# Fitting a nanobody to a bacterial DUF5615 protein

How can a binder cover exposed hydrophobic side chains while satisfying the charges and backbone groups around them? That is the problem at this site on a bacterial DUF5615 domain-containing protein, where a helix bearing methionine and valine adjoins strands bearing phenylalanine and leucine, with glutamates nearby.

Target sequence: MKLLFDQNLSFKLVQRLTVSFPGSKHIRDFALVREMDESIWVFAAKNGFTIVSKDSDFVHLSMVQGHPPKVVHVRFGNCSTNTILDRMIAHEHAIKEFISDSDESFLVLE

Starting nanobody: QVQLVESGGGLVQAGGSLRLSCAASGRTFSILATGWFRQAQGKEREFVATIFPLYRFIYYTNSVKGRFTISRDDATNTVYLQMNSLKPEDTAIYYCAANSSKIFGRADSLGSYDYWGQGTQVTVSS

Predicted complex (target, then binder):
């Protein structure tokens, strides 16, 4: 269950989530930081990533197109990278269950 | 638990208008998305429109674009479907549906909605 973090989430999240979500990457790892959301969408689907984003644009794509890829929309508000990390870890089971056991297309974390 | 009650159906001549209402009660704070589906006699239930206010998302099936408008009144927990330029092929039972889960699928999929109203009949005469 590998995650792809978008530009609005710190690259440092990937390093600190390696145990929980092995194989996770940031879009900067693939030179995708300046790419359009549709390009990131296609890349994530092709490569078996779940998109993690603070931005609602991937949710719009998810509602029209379904999965793959699956989307996790992070709505924790304006908070530190450490707070995001702690909440991602607290939701680890829910995220993994959503990715592996569900036919649904996106998950909202708040 | 959420209850949905549709109203505003009836008989109307082709070219006319109707406004459907979907009133929600119960744990209405948990509703994330509301949609309209319809079922004509002898056919499968089909998607009409959905509104997901959190994401400023509004989506219509192609056959109703430009004629139907979905909207929501936050104060009353009511979703409306304004239907203009009605055609005989719009004749159906119209169902309101809601999603109250943090997990959601395609907007046009029946499985994306976990609460349903009992329906209101719309009949468009030629």
């Amino acid at each position: 269950m590998k995650l792809l973090f978008d530009q609005n989430l710190s690259f440092k999240l990937v390093q600190r989530l390696t145990v929980s979500f092995p194989g996770s990457k940031h879009i900067r790892d693939f030179a995708l930081v300046r790419e359009m959301d549709e390009s990131i969408w296609v890349f994530a689907a092709k490569n078996g990533f779940t998109i993690v984003s603070k931005d609602s644009d991937f949710v719009h794509l998810s509602m029209v197109q379904g999965h793959p890829p699956k989307v996790v929309h992070v709505r924790f508000g304006n908070c530190s990278t450490n707070t995001i990390l702690d909440r991602m870890i607290a939701h680890e089971h829910a995220i993994k269950e959503f990715i592996s056991d569900s036919d649904e297309s996106f998950l909202v974390l708040e | 638990q959420v209850q949905l009650v549709e109203s505003g159906g009836g008989l109307v001549q082709a070219g006319g208008s109707l406004r459907l209402s979907c009133a929600a009660s119960g744990r209405t704070f948990s509703i994330l998305a509301t949609g309209w589906f319809r079922q004509a006699q002898g056919k499968e239930r089909e998607f009409v429109a959905t509104i997901f206010p959190l994401y400023r998302f509004i989506y219509y099936t192609n056959s109703v674009k430009g004629r139907f408008t979905i909207s929501r009144d936050d104060a009353t927990n009511t979703v409306y479907l304004q239907m203009n330029s009605l055609k005989p092929e719009d004749t159906a039972i119209y169902y309101c549906a809601a999603n109250s889960s943090k997990i959601f699928g395609r907007a046009d999929s029946l499985g994306s909605y976990d609460y349903w109203g009992q329906g209101t009949q719309v009949t468009v005469s030629s």

Nothing here is measured: all structures and effects on binding are computed predictions. Numbering is sequential along each chain rather than by an antibody scheme. Mutations are always in the nanobody, and each mutant is built on and compared with the baseline, the best design so far.

## Lysine 102 to aspartate

Q: What does changing lysine 102 to aspartate, in CDR3, do?

A: It is predicted to impair binding severely. Backbone pairing with target Val108 survives, but the salt bridge to target Glu110 disappears. Placing a negative charge near that glutamate probably adds repulsion. Lys102 stays.

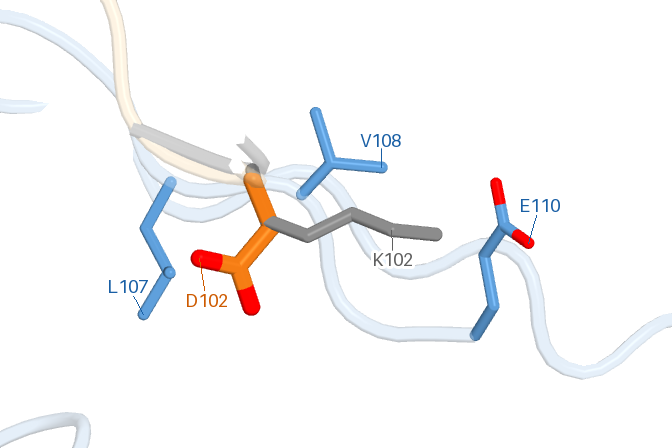
Lysine 102 to aspartate, with the old side chain gray, the new one orange, and target Leu107, Val108 and Glu110 blue. Here and below, any dashes link polar atoms that lie close in one sampled model; the text goes by what most predictions agree on, which may be fewer bonds.

## Phenylalanine 104 to leucine

Q: How does phenylalanine 104 to leucine, also in CDR3, fare?

A: Predicted binding is reduced. Like phenylalanine, leucine pairs its backbone with target Ser105 and Phe106 and rests against the latter. Nanobody Phe52 loses touch with that ring, but the contacts offer no clear explanation. The baseline stands.

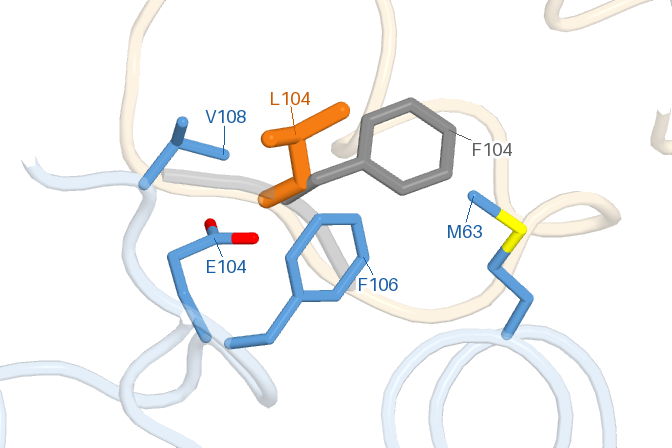
Phenylalanine 104 to leucine, with target Met63, Glu104, Phe106 and Val108.

## Phenylalanine 104 to methionine

Q: What about phenylalanine 104 to methionine?

A: This is predicted to improve binding, and it becomes the baseline. Methionine keeps the backbone pairing and the packing against target Phe106, and its backbone gains a hydrogen bond to target Ser105. Nanobody Leu32 now reaches target Phe106 and Val108. Phe52 loses its contact here too, so that loss alone cannot explain leucine's result. A flexible, unbranched chain may simply fit better.

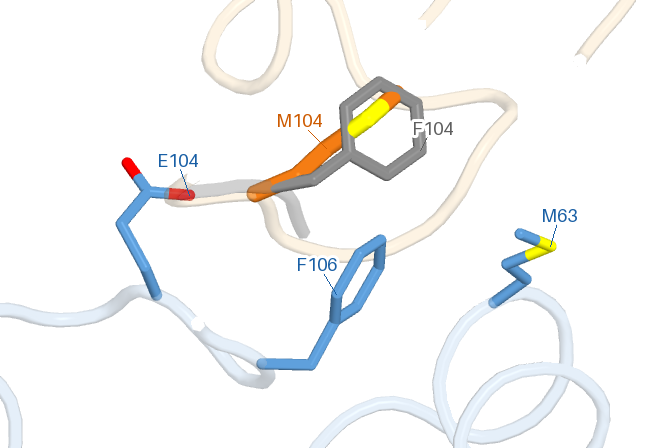
Phenylalanine 104 to methionine, with target Met63, Glu104 and Phe106.

## Lysine 102 to asparagine, methionine 104 to phenylalanine

Q: What follows from lysine 102 to asparagine together with methionine 104 to phenylalanine?

A: The mutant is predicted to bind more weakly. Asn102 adds a hydrogen bond to the backbone of target Val108 but gives up the salt bridge to Glu110, while the nanobody's Phe104 lacks methionine's extra bond to target Ser105. Either change could contribute, and neither is kept.

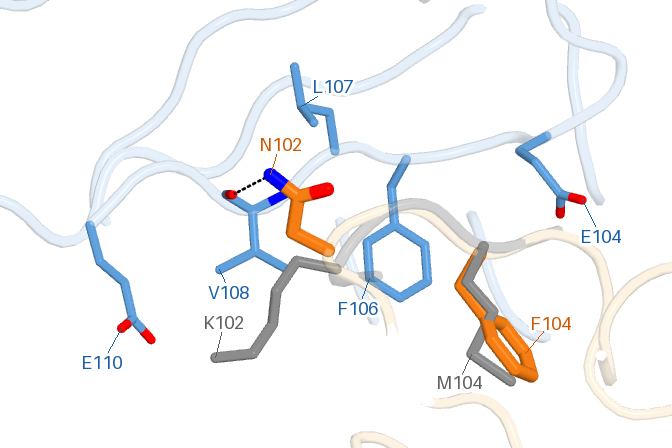
Lysine 102 to asparagine and methionine 104 to phenylalanine, with target Glu104, Phe106, Leu107, Val108 and Glu110.

## Isoleucine 103 to glycine, glycine 111 to glutamate

Q: How do isoleucine 103 to glycine and glycine 111 to glutamate, both in CDR3, compare with the baseline?

A: Predicted binding is essentially unchanged. Isoleucine lies against target Phe98, Glu104 and Leu107, whereas glycine only grazes the surface, and nanobody Glu111 finds no lasting partner. The isoleucine's bulk seems dispensable, although the mutations could offset each other. The baseline remains.

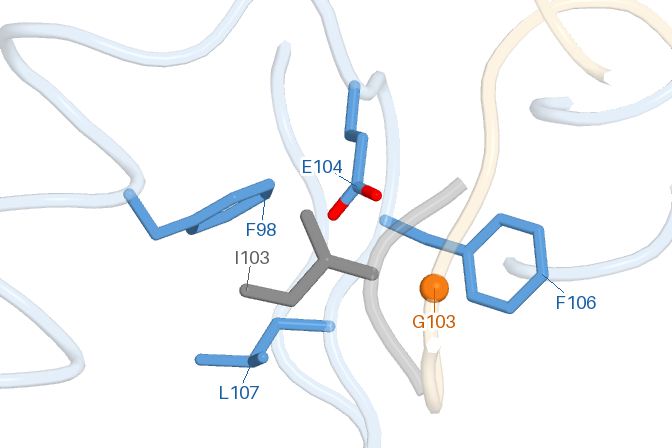
Isoleucine 103 to glycine, with target Phe98, Glu104, Phe106 and Leu107.

## Arginine 106 to histidine, serine 112 to histidine

Q: What happens in CDR3 with arginine 106 to histidine plus serine 112 to histidine?

A: The result is a large predicted loss. His106 leans on target Gln65 and Gly66 but lacks arginine's hydrogen bond to the backbone of target Val64. Nanobody His112 gains a hydrogen bond to target Glu104, which does not rescue the pair. Both are discarded.

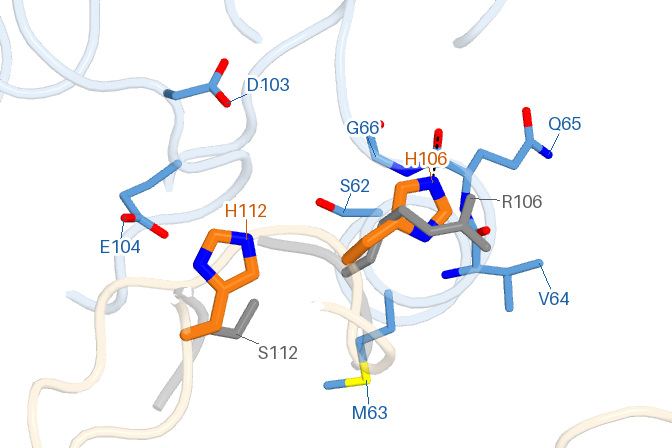
Arginine 106 to histidine and serine 112 to histidine, with target Ser62 through Gly66, Asp103 and Glu104.

## Arginine 106 to tyrosine

Q: What is the effect of arginine 106 to tyrosine?

A: Predicted binding is sharply reduced, so arginine stays. Tyrosine rests on target Gln65 and Gly66 without bonding to the Val64 backbone. The end of a helix exposes carbonyl oxygens, which probably suit a long, positively charged hydrogen-bond donor better than a ring.

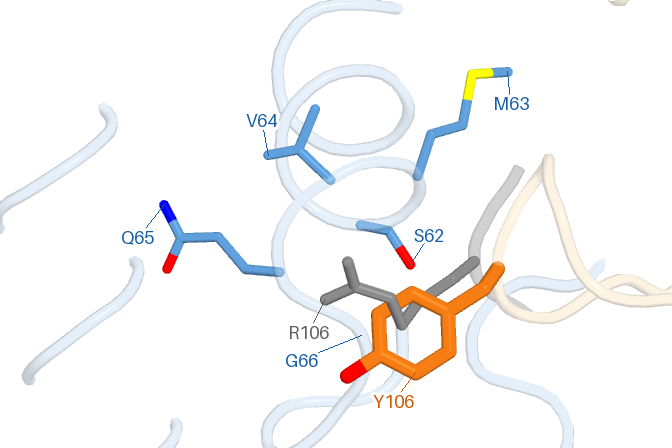
Arginine 106 to tyrosine, with target Ser62 through Gly66.

## Methionine 104 to arginine

Q: How does methionine 104 to arginine turn out?

A: It is predicted to diminish binding greatly. Arginine forms a salt bridge with target Asp103 but abandons the packing on target Phe106 and the backbone pairing with Ser105 and Phe106. Nanobody Lys102 also loses its backbone link to target Val108. The charge apparently pulls the loop away from the strand. Met104 is retained.

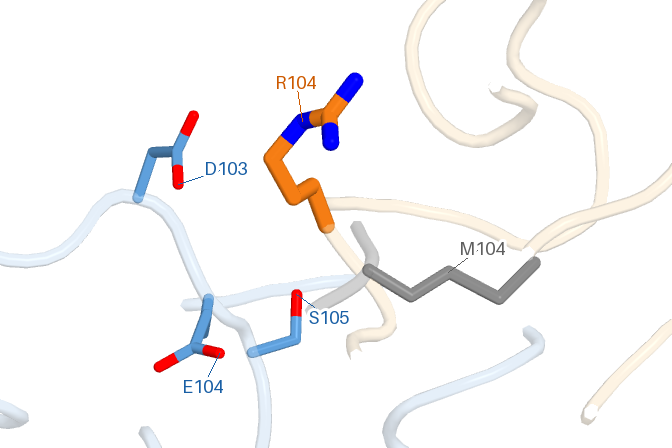
Methionine 104 to arginine, with the old binder laid onto the new pose beside target Asp103, Glu104 and Ser105.

## Leucine 32 to asparagine, tyrosine 55 to aspartate

Q: What comes of leucine 32 to asparagine in CDR1 with tyrosine 55 to aspartate in CDR2?

A: This mutant is predicted to bind far more weakly and is dropped. Tyr55 covers target Ser56, Val59, Met63 and His73 and hydrogen-bonds to His60 and His73; aspartate touches only Ser56. Asn32 gives up leucine's contacts with target Phe106 and Val108. Lost hydrophobic cover is a likely cause, though the mutations cannot be separated.

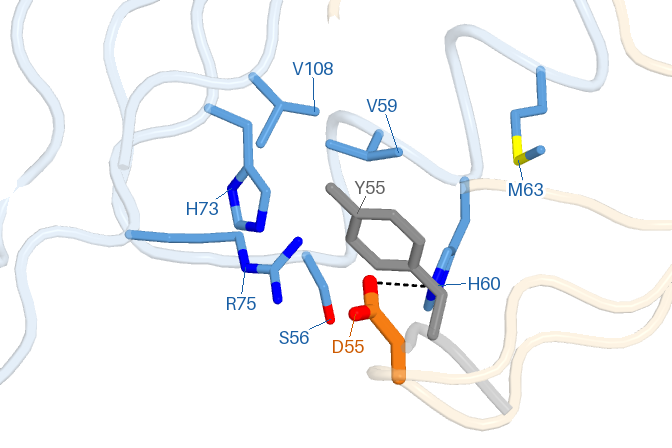
Tyrosine 55 to aspartate, with target Ser56, Val59, His60, Met63 and His73.

## Arginine 106 to phenylalanine

Q: What does arginine 106 to phenylalanine do?

A: It brings a large predicted loss, and the model cannot place the nanobody reliably. New contacts therefore cannot be read, but phenylalanine has no side-chain donor to replace arginine's bond to the target Val64 backbone. The baseline holds.

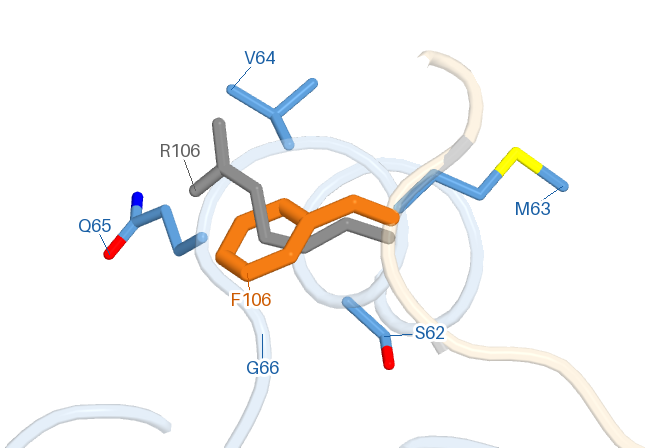
Arginine 106 to phenylalanine, with target Ser62 through Gly66.

## Isoleucine 103 to alanine

Q: How does isoleucine 103 to alanine compare?

A: It is predicted to boost binding and joins the baseline. Alanine still meets target Glu104 and Leu107, though no longer Phe98. Nanobody Arg106 gains a hydrogen bond to the backbone of target Gln65 and contact with Gly66. A methyl group may let the loop settle while preserving packing that glycine cannot supply.

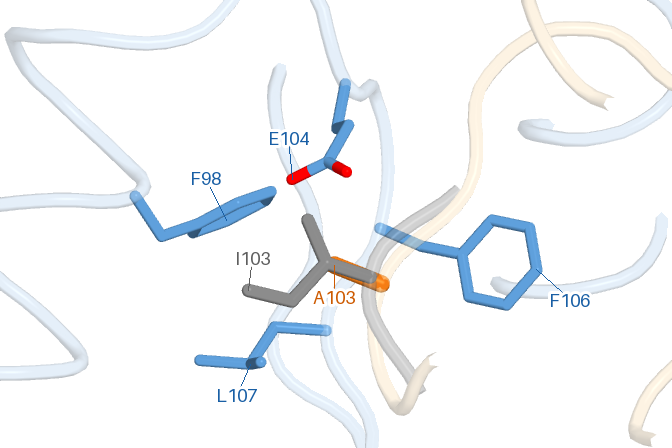
Isoleucine 103 to alanine, with target Phe98, Glu104, Phe106 and Leu107.

## Leucine 54 to isoleucine, glycine 111 to serine

Q: What results from leucine 54 to isoleucine in CDR2 with glycine 111 to serine?

A: Predicted binding is about the same. Isoleucine lies against target Arg75 just as leucine does, and nanobody position 111 stays out of lasting contact. A few contacts elsewhere lapse without evident cost. Neither mutation is carried forward.

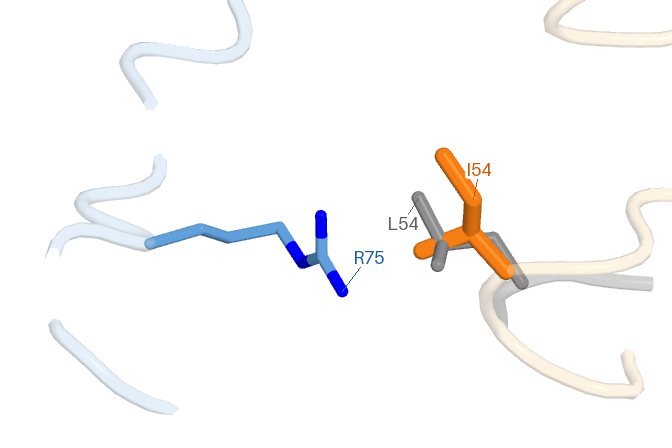
Leucine 54 to isoleucine, with target Arg75.

## Glycine 105 to asparagine

Q: What is the effect of glycine 105 to asparagine in CDR3?

A: It leaves predicted binding largely unchanged. Where glycine only brushes the target, asparagine hydrogen-bonds to target Asp103 and Ser105. However, nanobody Met104 loses its extra bond to Ser105, and Arg106 its bond to target Gln65, so gains and losses may cancel. Glycine stays.

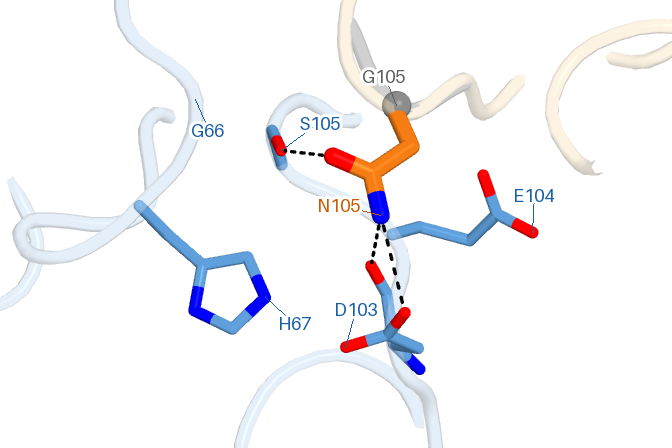
Glycine 105 to asparagine, with target Gly66, His67, Asp103, Glu104 and Ser105.

## Leucine 32 to arginine, tyrosine 59 to phenylalanine

Q: How does leucine 32 to arginine fare alongside tyrosine 59 to phenylalanine in CDR2?

A: The pair gives a predicted gain and forms the new baseline. Arg32 trades contact with target Phe106 for a salt bridge to Glu110. Nanobody Phe59 lies across target His60, Met63 and Val64, where tyrosine only skims Val64. Nanobody Phe57 shifts toward target Ser56 and Val59, and Met104 reaches target Met63. Charge pairing and closer hydrophobic packing are both plausible causes, but neither mutation is tested alone.

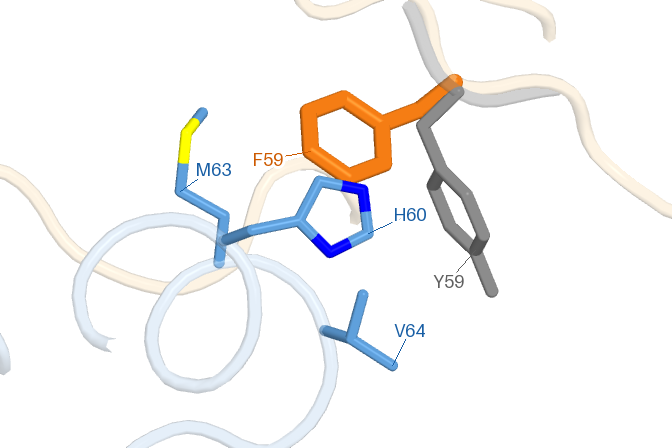
Tyrosine 59 to phenylalanine, with target His60, Met63 and Val64.

## Methionine 104 to tyrosine

Q: What happens with methionine 104 to tyrosine?

A: Predicted binding is greatly reduced, and methionine is kept. Tyrosine preserves the backbone pairing and touches target Phe106 and Val108, but loses Met63 and the extra bond to Ser105. Its rigid ring may fit poorly between helix and strand, although these modest changes do not fully explain so large a drop.

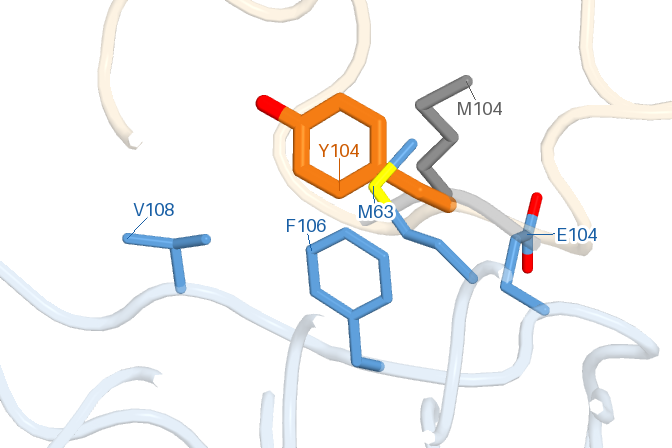
Methionine 104 to tyrosine, with target Met63, Glu104, Phe106 and Val108.

## Methionine 104 to proline, glycine 105 to methionine

Q: What about methionine 104 to proline combined with glycine 105 to methionine?

A: The pair is predicted to impair binding severely, leaving no trustworthy pose. Proline lacks a backbone amide hydrogen, which could disrupt pairing with target Ser105 and Phe106, and replacing glycine may also crowd the loop. Their shares are unknown, and both are rejected.

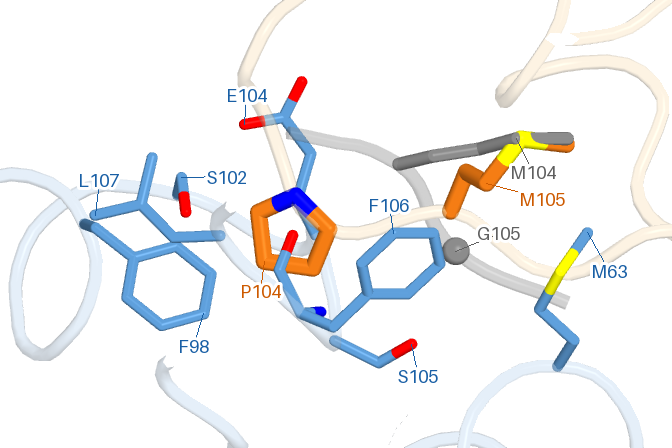
Methionine 104 to proline and glycine 105 to methionine, laid onto the earlier design's pose beside target Met63, Phe98 and Glu104 through Leu107.

## Phenylalanine 57 to tyrosine

Q: How does phenylalanine 57 to tyrosine, in CDR2, turn out?

A: It is predicted to diminish binding. Tyrosine keeps the contacts with target Val59 and His60, and hydrogen-bonds to Ser56 where phenylalanine only rests against it. The contacts do not account for the loss; perhaps stripping water from the hydroxyl costs more than the bonds repay. Phe57 remains.

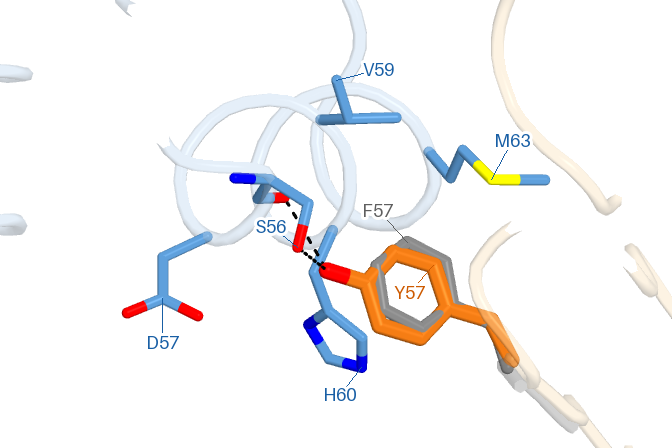
Phenylalanine 57 to tyrosine, with target Ser56, Asp57, Val59, His60 and Met63.

## Arginine 106 to histidine

Q: What does arginine 106 to histidine do on its own?

A: The mutant is predicted to bind much more weakly, with no dependable pose. Baseline arginine hydrogen-bonds to the backbones of target Val64 and Gln65 and lies against Gln65 and Gly66. Histidine, shorter and mostly neutral, probably cannot do the same. Arginine is retained.

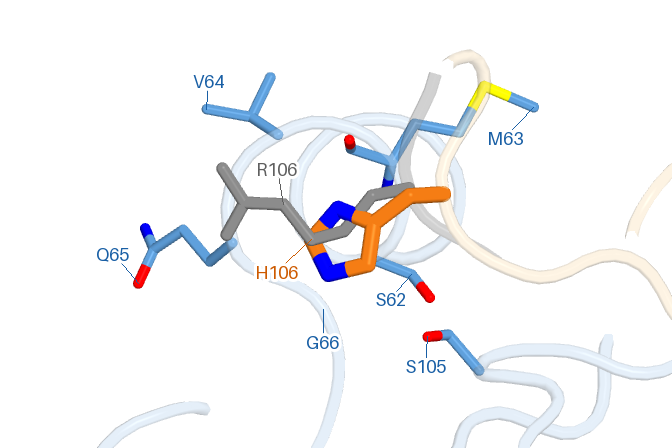
Arginine 106 to histidine, with target Ser62 through Gly66 and Ser105.

## The resulting design

The best design carries leucine 32 to arginine, tyrosine 59 to phenylalanine, isoleucine 103 to alanine and phenylalanine 104 to methionine. It is predicted to bind much more tightly than the starting nanobody, with a confidently modelled interface.

Final nanobody: QVQLVESGGGLVQAGGSLRLSCAASGRTFSIRATGWFRQAQGKEREFVATIFPLYRFIFYTNSVKGRFTISRDDATNTVYLQMNSLKPEDTAIYYCAANSSKAMGRADSLGSYDYWGQGTQVTVSS

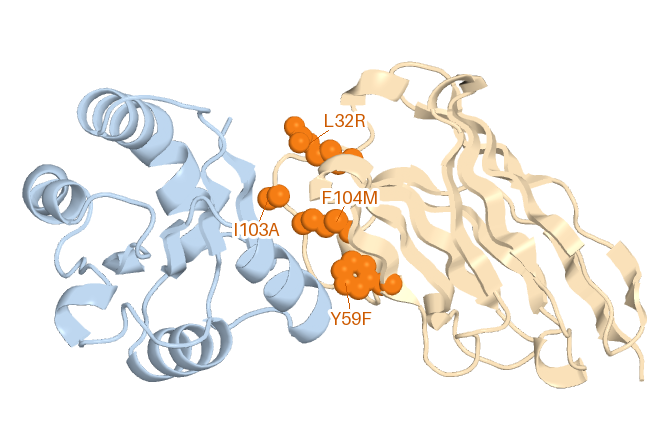
The whole final complex, with the target pale blue, the nanobody pale orange and the side chains that differ from the start as orange spheres.

## What this target wants

The predictions favor a CDR3 whose backbone pairs with target Ser105, Phe106 and Val108. Along it, they prefer small alanine at nanobody position 103 and flexible methionine at 104, against target Met63 and Phe106. Arginine at nanobody position 106 supplies hydrogen bonds to the backbone at the helix end.

Along that helix, they favor aromatic cover from nanobody Tyr55, Phe57 and Phe59. Near target Glu110 they favor positive charge, supplied first by nanobody Lys102 and in the final model by Arg32. The support for Arg32, Tyr55 and Phe59 comes only from paired mutations.

In the nanobody, the predictions argue against aspartate at 102, rings at 106, tyrosine at 57, and leucine, aromatics, arginine or probably proline at 104. A new hydrogen bond or salt bridge is no guarantee of a predicted gain, especially when existing backbone bonds are lost in exchange.